# Antibody substitutions against an SCP2 domain-containing protein

The target is an SCP2 domain-containing protein from Candidatus Lokiarchaeota archaeon.

Target sequence: MMIDSNRISVILQSLESTDEQFKASINKIMKIGLEIANNSEDFIDEMACYDDFICHVYVKDLDFNLWIHHEHKRLSFNTNYYEEHSNDIRIVHFILKKDILKKIIHRKMSASEAYMKGFIDIEGNIADAMMIKNMLQYFFKLLARVVLN

Starting antibody Fv, with each chain numbered sequentially: VH: DVQLQESGPSLVKPSQTLSLTCSVTGDSITSDDWSWIRKFPGNRLEYMGFVNSLGKALYNPSLKSRISITRDTSKNQYYLDLNSVTTEDTATYYCANDDGDYWGQGTLVTVSA VL: DIVLTQSPATLSVTPGNSVSLSCRASQSVKIFLHWYQQKSHESPRLLIKYANIRASGIPSRFSGSGSGTDFTLSINSVETEDFGMYFCQQITTFPLTFGGGTKLEIK

In silico complex, binder last:
């Protein structure tokens, strides 16, 4: 029985269900979030301070991949198992468990806090990882403002 | 490009079940959420419910147990069943994706004795 | 249910002039409001997403503004093809609801 009839809340509640519902909910959240972010002048201005990059989020206990691309101030994503890219591409991998990603999405833990506590493993250039971490914090703040309140 | 097409009867008798099909081409129905919306005489639009990318549905409470939205991924179709119809269910029925980017052409269903 | 009140019910305009259509929600829907156009014998066409984002292929003369409870669809230099019905839709609270519509007609 559904307790909350808010459509956004329904998507967020699906994060608590099966692993397949979790993956579907991530896809939906990313689709909505990136559309809003790519049309937010404040976010675009923030992204103008960054070079193009690939942010790979790997949910290791689900073997689930989220590839976020920044190209010319615009973000895109996919959930393919693999991506082929050149050796020169700026890429950072963020590796975490399902429960940690859920906490970040529900605002129970910040991305910065999760990293500081060792819940996120990072592979790639450290300076790039810090840049992308700041972008992710800004993205989640934007989502919280427009999706959650 | 994505296209949606409603099909089903144009006339249904009171107390019967209204059954409609939405055929989707150009994308897999597992890639999105899919909705049914109806437009009553007098230009009032009502959102009836949706089925998500995993086949789970959520319905407008005003329709309660009368409504069922299901899908068949092998046919790339999703369906509306509305039980126990009355003349008040006379409307043009649309299928659409969740984002509202793609709509079917609409099908008028008249409920009449 | 969230009630969306659109005004005016009918708006007569000479092509070339600009207009604004109002949608007011009975409670905050934040930015989760869409605008649709529906011409006679056609399906609704999405114009504006999330209060102010133009949908793909929508001419720049259409723009949306507002947040919370008060929203505006603006059409600069109305063209003959713009006449028809306009509906707002809130997408924050289930059941999703539509406004009663504004008819834009030639003066």

All structures and binding effects here come from computation, not measurement.

## Light asparagine 52 to tryptophan

Light Asn52, in CDR-L2, makes no steady contact with the target. How does changing it to tryptophan affect affinity?

It probably raises it. Trp52 packs against target Asn39 and hydrogen-bonds to its backbone, suggesting that the large ring spans a gap asparagine cannot. Elsewhere, light Ile53 meets target Glu35 and heavy Asp33 pairs with target Arg7, while heavy Leu58 leaves target Val10. This variant becomes the reference, the design on which further substitutions are made.

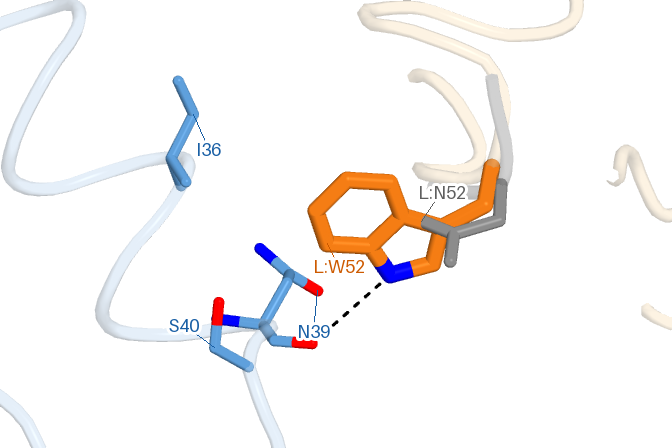
Light asparagine 52 to tryptophan beside target Ile36, Asn39 and Ser40, with the old side chain gray, the new one orange and target residues blue. Here and below, any dashes link polar atoms that lie close in one sampled model; the description keeps to bonds found in a majority of the models.

## Light lysine 49 to methionine

Light Lys49, a framework residue, lies against target Glu35 and forms a salt bridge with it. Does the antibody bind better with methionine here?

No, it is predicted to bind worse. Met49 keeps the packing but has no charge to pair with Glu35, the likely cause. Light Trp52 also loses its hydrogen bond and light Phe32 its contact with target Val147, and a new salt bridge from heavy Asp98 to target Lys28 does not compensate. Lysine stays.

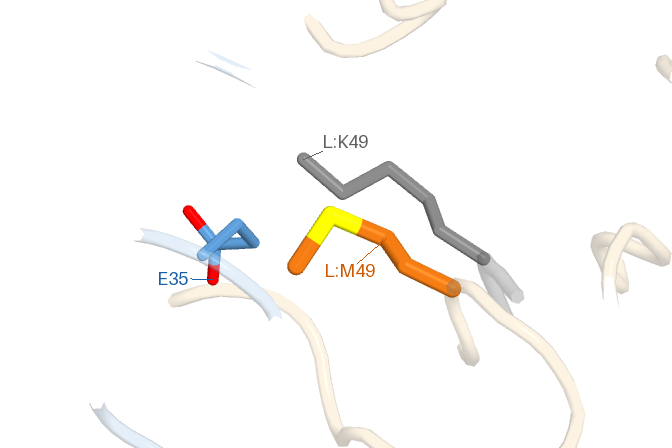
Light lysine 49 to methionine, beside target Glu35.

## Light lysine 49 to aspartate

Aspartate reverses the charge of the lysine that pairs with target Glu35. How does this variant compare with the reference?

Its predicted affinity falls far short, and no reliable bound structure emerges. Methionine only removes the attraction to Glu35, whereas aspartate plausibly adds repulsion and gives up the long chain's packing too. Lysine stays again.

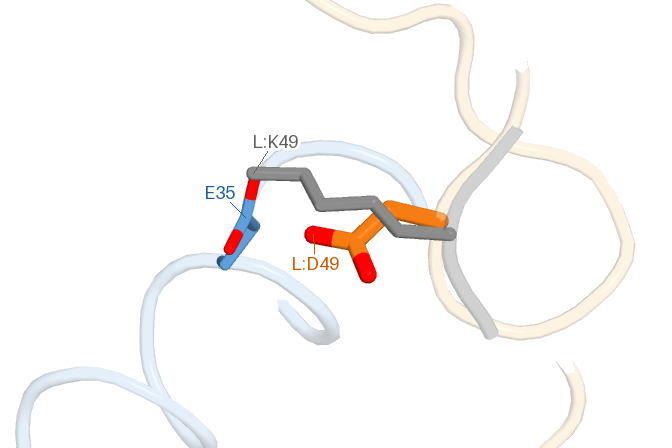
Light lysine 49 to aspartate, overlaid on the reference pose near target Glu35.

## Light isoleucine 91 to arginine

Light Ile91, in CDR-L3, only grazes target Arg7. What does arginine here do to affinity?

It probably leaves it unchanged. Arg91 just brushes target Arg7 and Ile8, while light Phe94 adds contact with target Asn6. The new positive charge may be too loosely engaged to matter. Isoleucine is kept.

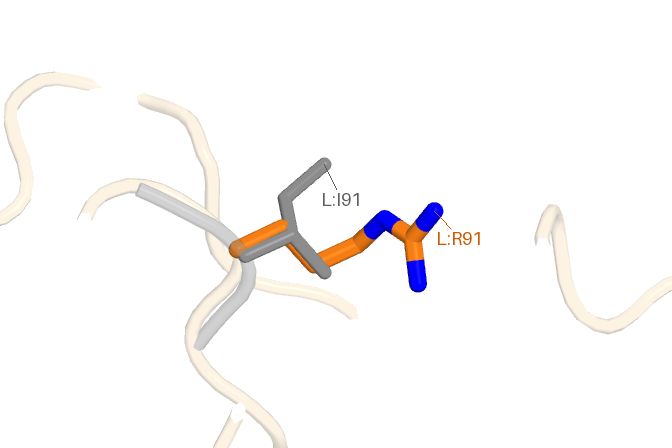
Light isoleucine 91 to arginine, with no target residue near enough to draw.

## Light tyrosine 50 to glycine

Light Tyr50, in CDR-L2, rests on target Ile32 and Ile36. Is binding better with glycine?

No, it is predicted to be far worse, and the complex cannot be modelled with confidence. These isoleucines form a hydrophobic patch on a helix, well suited to an aromatic ring. Glycine presumably leaves the patch uncovered and may also loosen the loop. Tyrosine remains.

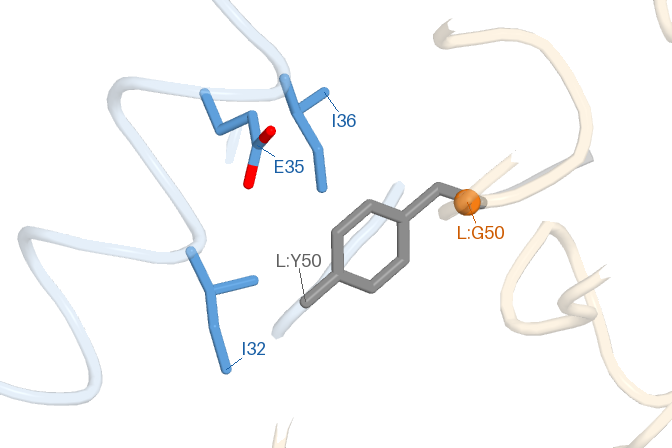
Light tyrosine 50 to glycine, overlaid on the reference pose with target Ile32, Glu35 and Ile36.

## Light phenylalanine 94 to tyrosine

Light Phe94, in CDR-L3, packs on target Ser5, and their backbones share a hydrogen bond. How does a tyrosine variant compare with the reference?

It is predicted to outperform it. Tyr94 keeps both interactions and also packs on target Arg7 and Val10, and this broader contact may explain the gain. Arg7 trades heavy Asp33 for heavy Asp99 as a salt-bridge partner, and light Phe32 loses touch with target Val146. This variant is the new reference.

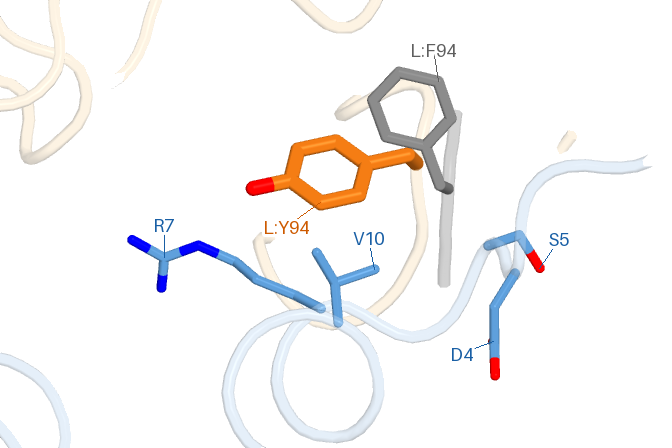
Light phenylalanine 94 to tyrosine, among target Asp4, Ser5, Arg7 and Val10.

## Light tyrosine 94 to asparagine

Light Tyr94 now covers target Ser5, Arg7 and Val10. How does changing it to asparagine affect affinity?

It probably lowers it. Asn94 hardly reaches Ser5 and loses the backbone hydrogen bond. Arg7 gains packing from light Leu96 but loses its salt bridge to heavy Asp99. A small polar group seems a poor replacement for the ring, so tyrosine is retained.

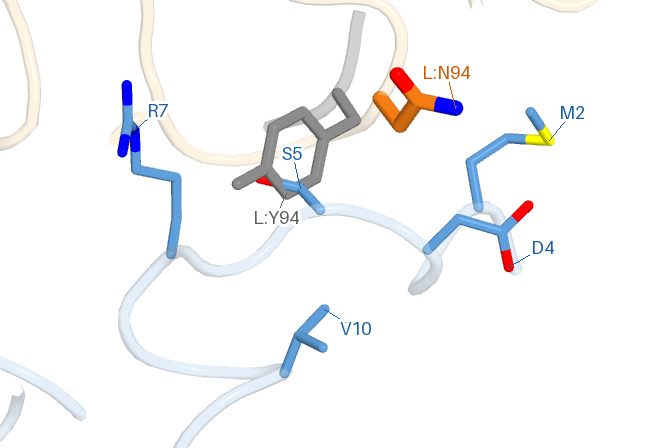
Light tyrosine 94 to asparagine, with target Met2, Asp4, Ser5, Arg7 and Val10.

## Light lysine 30 to asparagine

Light Lys30, in CDR-L1, lies against the target's C-terminal Asn149 and hydrogen-bonds to its backbone. Does asparagine improve binding?

No, predicted binding is about the same. Asn30 bonds to the backbone of target Val146 instead, so one polar contact apparently stands in for another. The reference keeps lysine.

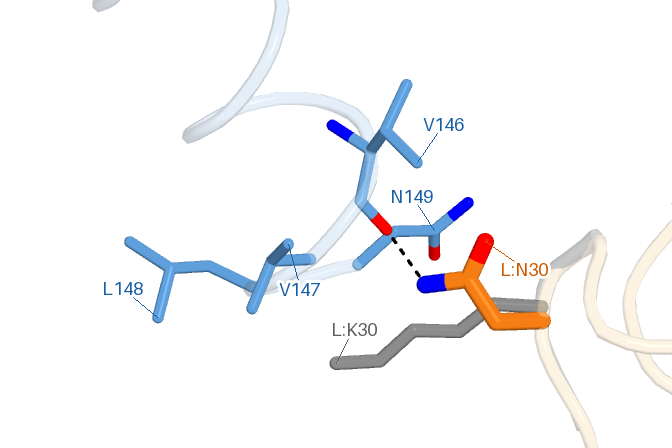
Light lysine 30 to asparagine, beside target Val146, Val147, Leu148 and Asn149.

## Heavy serine 53 to threonine

Heavy Ser53, in CDR-H2, makes only glancing contact with target Ala24. How does a threonine variant measure up to the reference?

It matches it closely in predicted affinity. Thr53 is equally marginal, so its extra methyl group seems to find little to bury. Light Tyr94 gains a hydrogen bond to target Arg7 without evident benefit. Serine stays.

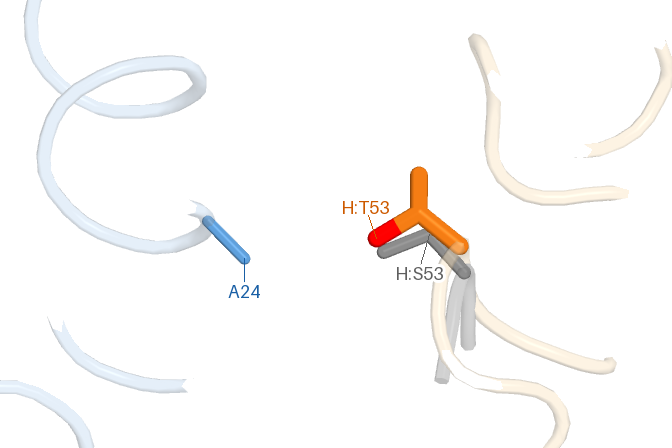
Heavy serine 53 to threonine, near target Ala24.

## Light tyrosine 50 to glutamate

In the current reference, light Tyr50 packs on target Glu35 as well as Ile32 and Ile36. What does glutamate here do to affinity?

It probably lowers it. Glu50 gives up that packing and puts a negative charge close to Glu35, and both likely hurt. Light Trp52 also loses its hydrogen bond, although heavy Asp101 gains a salt bridge to target Lys31. As with glycine, the result points to a need for the ring, and tyrosine is kept.

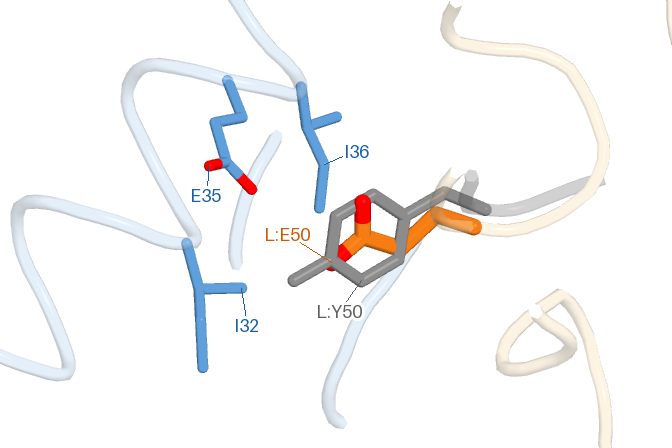
Light tyrosine 50 to glutamate, facing target Ile32, Glu35 and Ile36.

## Light threonine 93 to glutamate

Light Thr93, in CDR-L3, rests against target Ser5. Does the antibody bind better with glutamate?

No, the prediction is about the same. Glu93 also rests on Ser5, and its charge appears to find no partner. The hydrogen bond from light Tyr94 to target Arg7 shows up here too. The substitution is not adopted.

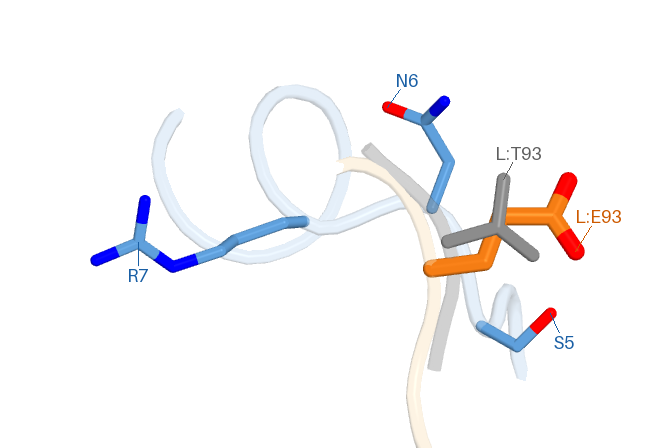
Light threonine 93 to glutamate, beside target Ser5, Asn6 and Arg7.

## Light isoleucine 91 to leucine

Light Ile91 still only skims target Arg7. How does a leucine variant compare with the reference?

The two are closely matched in predicted affinity. Leu91 packs on Arg7, light Tyr94 hydrogen-bonds to it, and heavy Asp32 pairs with target Lys28. These added contacts do not explain the flat result, though the similar outcome with arginine suggests a tolerant position. Isoleucine remains.

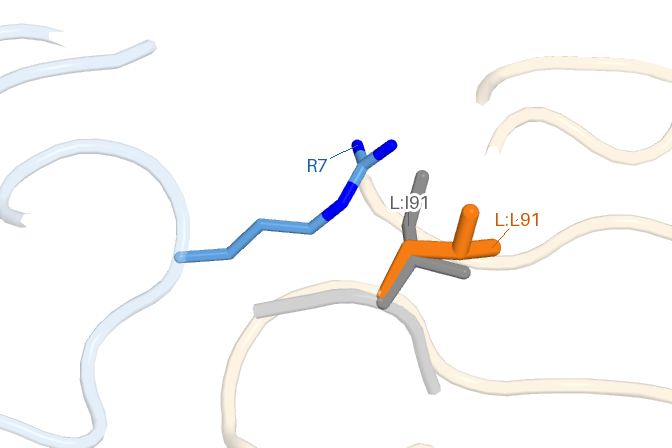
Light isoleucine 91 to leucine, next to target Arg7.

## Heavy leucine 54 to valine with light threonine 93 to aspartate

Heavy Leu54, in CDR-H2, packs on target Glu20 and Gln21, and light Thr93 on target Ser5. How does combining valine at the first with aspartate at the second change affinity?

It probably raises it. Val54 keeps both of leucine's partners. Asp93 trades the Ser5 contact for a hydrogen bond to target Asn6, and the backbone of light Thr92 now bonds to Asn6 too. The short aspartate may suit this loop better than glutamate, but neither substitution is tested alone, so the gain belongs to the pair. Both enter the new reference.

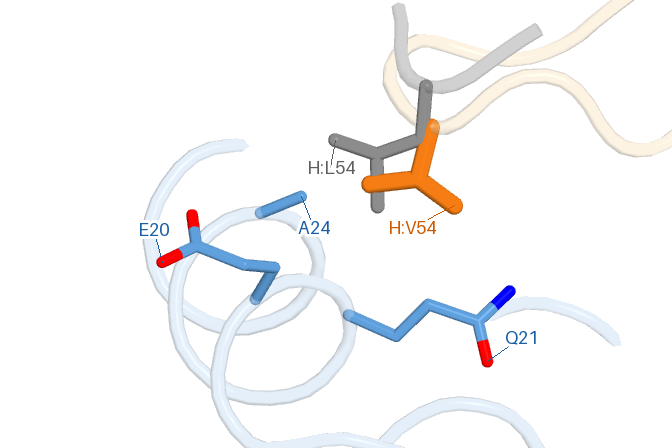
Heavy leucine 54 to valine, with target Glu20, Gln21 and Ala24.

## Light lysine 30 to asparagine in the updated reference

Light Lys30 now packs on target Val147 and Asn149 and hydrogen-bonds to the Val147 backbone. Is binding better with asparagine in this setting?

No, it is again predicted to be about the same. Asn30 only brushes target Val146, Val147 and Asn149, and light Trp52 loses its hydrogen bond. Neither loss carries a clear cost, perhaps because these bonds contribute little individually. Lysine stays.

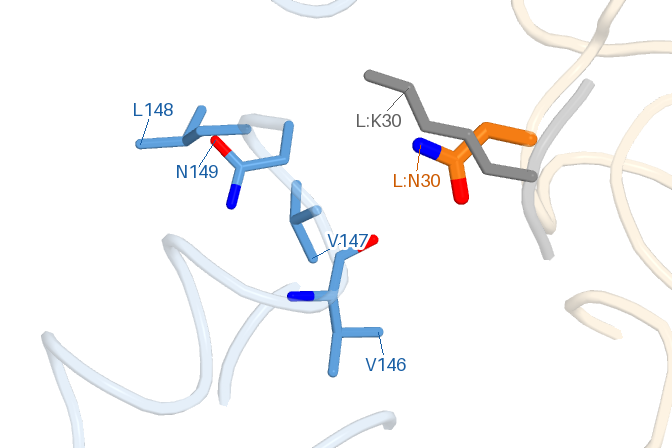
Light lysine 30 to asparagine, near target Val146, Val147, Leu148 and Asn149.

## Heavy lysine 56 to aspartate

Heavy Lys56, in CDR-H2, scarcely contacts target Gln21. How does an aspartate variant compare with the reference?

Its predicted affinity is a close match. Asp56 forms a hydrogen bond with Gln21, but at an exposed edge such a bond may do little more than replace one with water. The reference is unchanged.

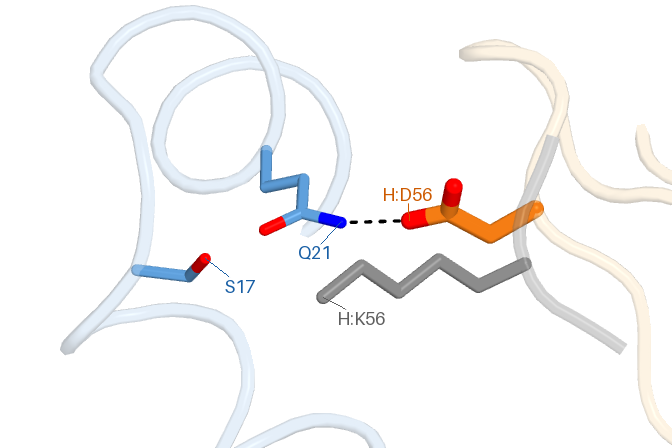
Heavy lysine 56 to aspartate, beside target Ser17 and Gln21.

## Heavy lysine 56 to aspartate with light lysine 30 to asparagine

Heavy Lys56 lies just within reach of target Gln21, while light Lys30 contacts target Val147 and Asn149. What do aspartate and asparagine, respectively, do to affinity together?

They probably leave it unchanged. Asp56 again bonds to Gln21, and Asn30 bonds to target Asn149 and the Val146 backbone. As in the single variants, rearranging these polar contacts seems to bring no net gain. Neither substitution is kept.

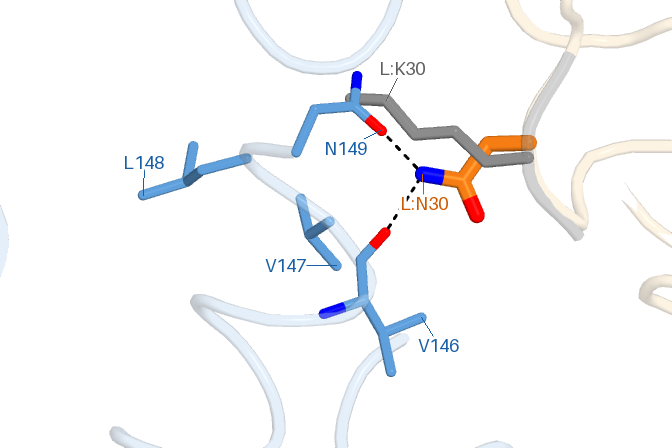
Light lysine 30 to asparagine in the double variant, with target Val146, Val147, Leu148 and Asn149.

## The resulting design

The best design carries light asparagine 52 to tryptophan, threonine 93 to aspartate and phenylalanine 94 to tyrosine, plus heavy leucine 54 to valine. It is predicted to bind far better than the starting antibody, with a confidently modelled interface.

Its sequence: VH: DVQLQESGPSLVKPSQTLSLTCSVTGDSITSDDWSWIRKFPGNRLEYMGFVNSVGKALYNPSLKSRISITRDTSKNQYYLDLNSVTTEDTATYYCANDDGDYWGQGTLVTVSA VL: DIVLTQSPATLSVTPGNSVSLSCRASQSVKIFLHWYQQKSHESPRLLIKYAWIRASGIPSRFSGSGSGTDFTLSINSVETEDFGMYFCQQITDYPLTFGGGTKLEIK

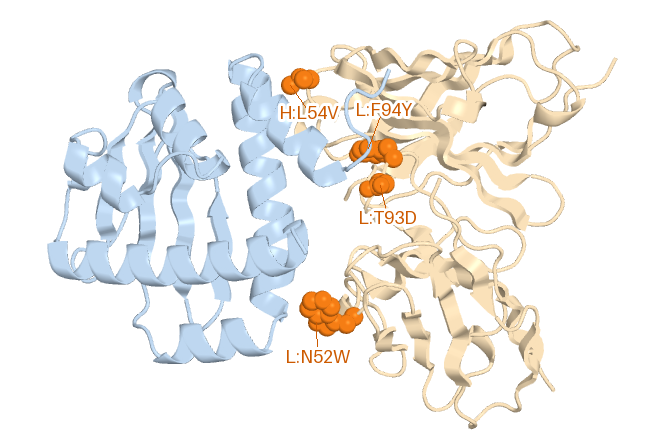
The whole complex, with the target pale blue, the antibody pale orange and side chains that differ from the start as orange spheres.

## What does this target want from a binder?

Along the target helix from Ile32 to Asn39, the predictions favor three light-chain features: a positive charge at 49 for Glu35, an aromatic ring at 50 over Ile32 and Ile36, and tryptophan at 52 against Asn39.

Near the target's N-terminus, they favor a ring at light 94, with tyrosine ahead of phenylalanine, and light Asp93 beside target Asn6 in combination with heavy Val54. Heavy Asp33, Asp98 and Asp99 meet the target's basic Arg7, Lys28 and Lys31, while light Ile31 and Phe32 add hydrophobic packing and light Thr92 adds backbone bonds, though no variant tests their importance.

Light 30 and 91 and heavy 53 and 56 tolerate the substitutions tried, and extra contacts there bring no predicted gain. The predictions argue against removing the charge at light 49, placing an acid near target Glu35, or giving up the rings at light 50 and 94.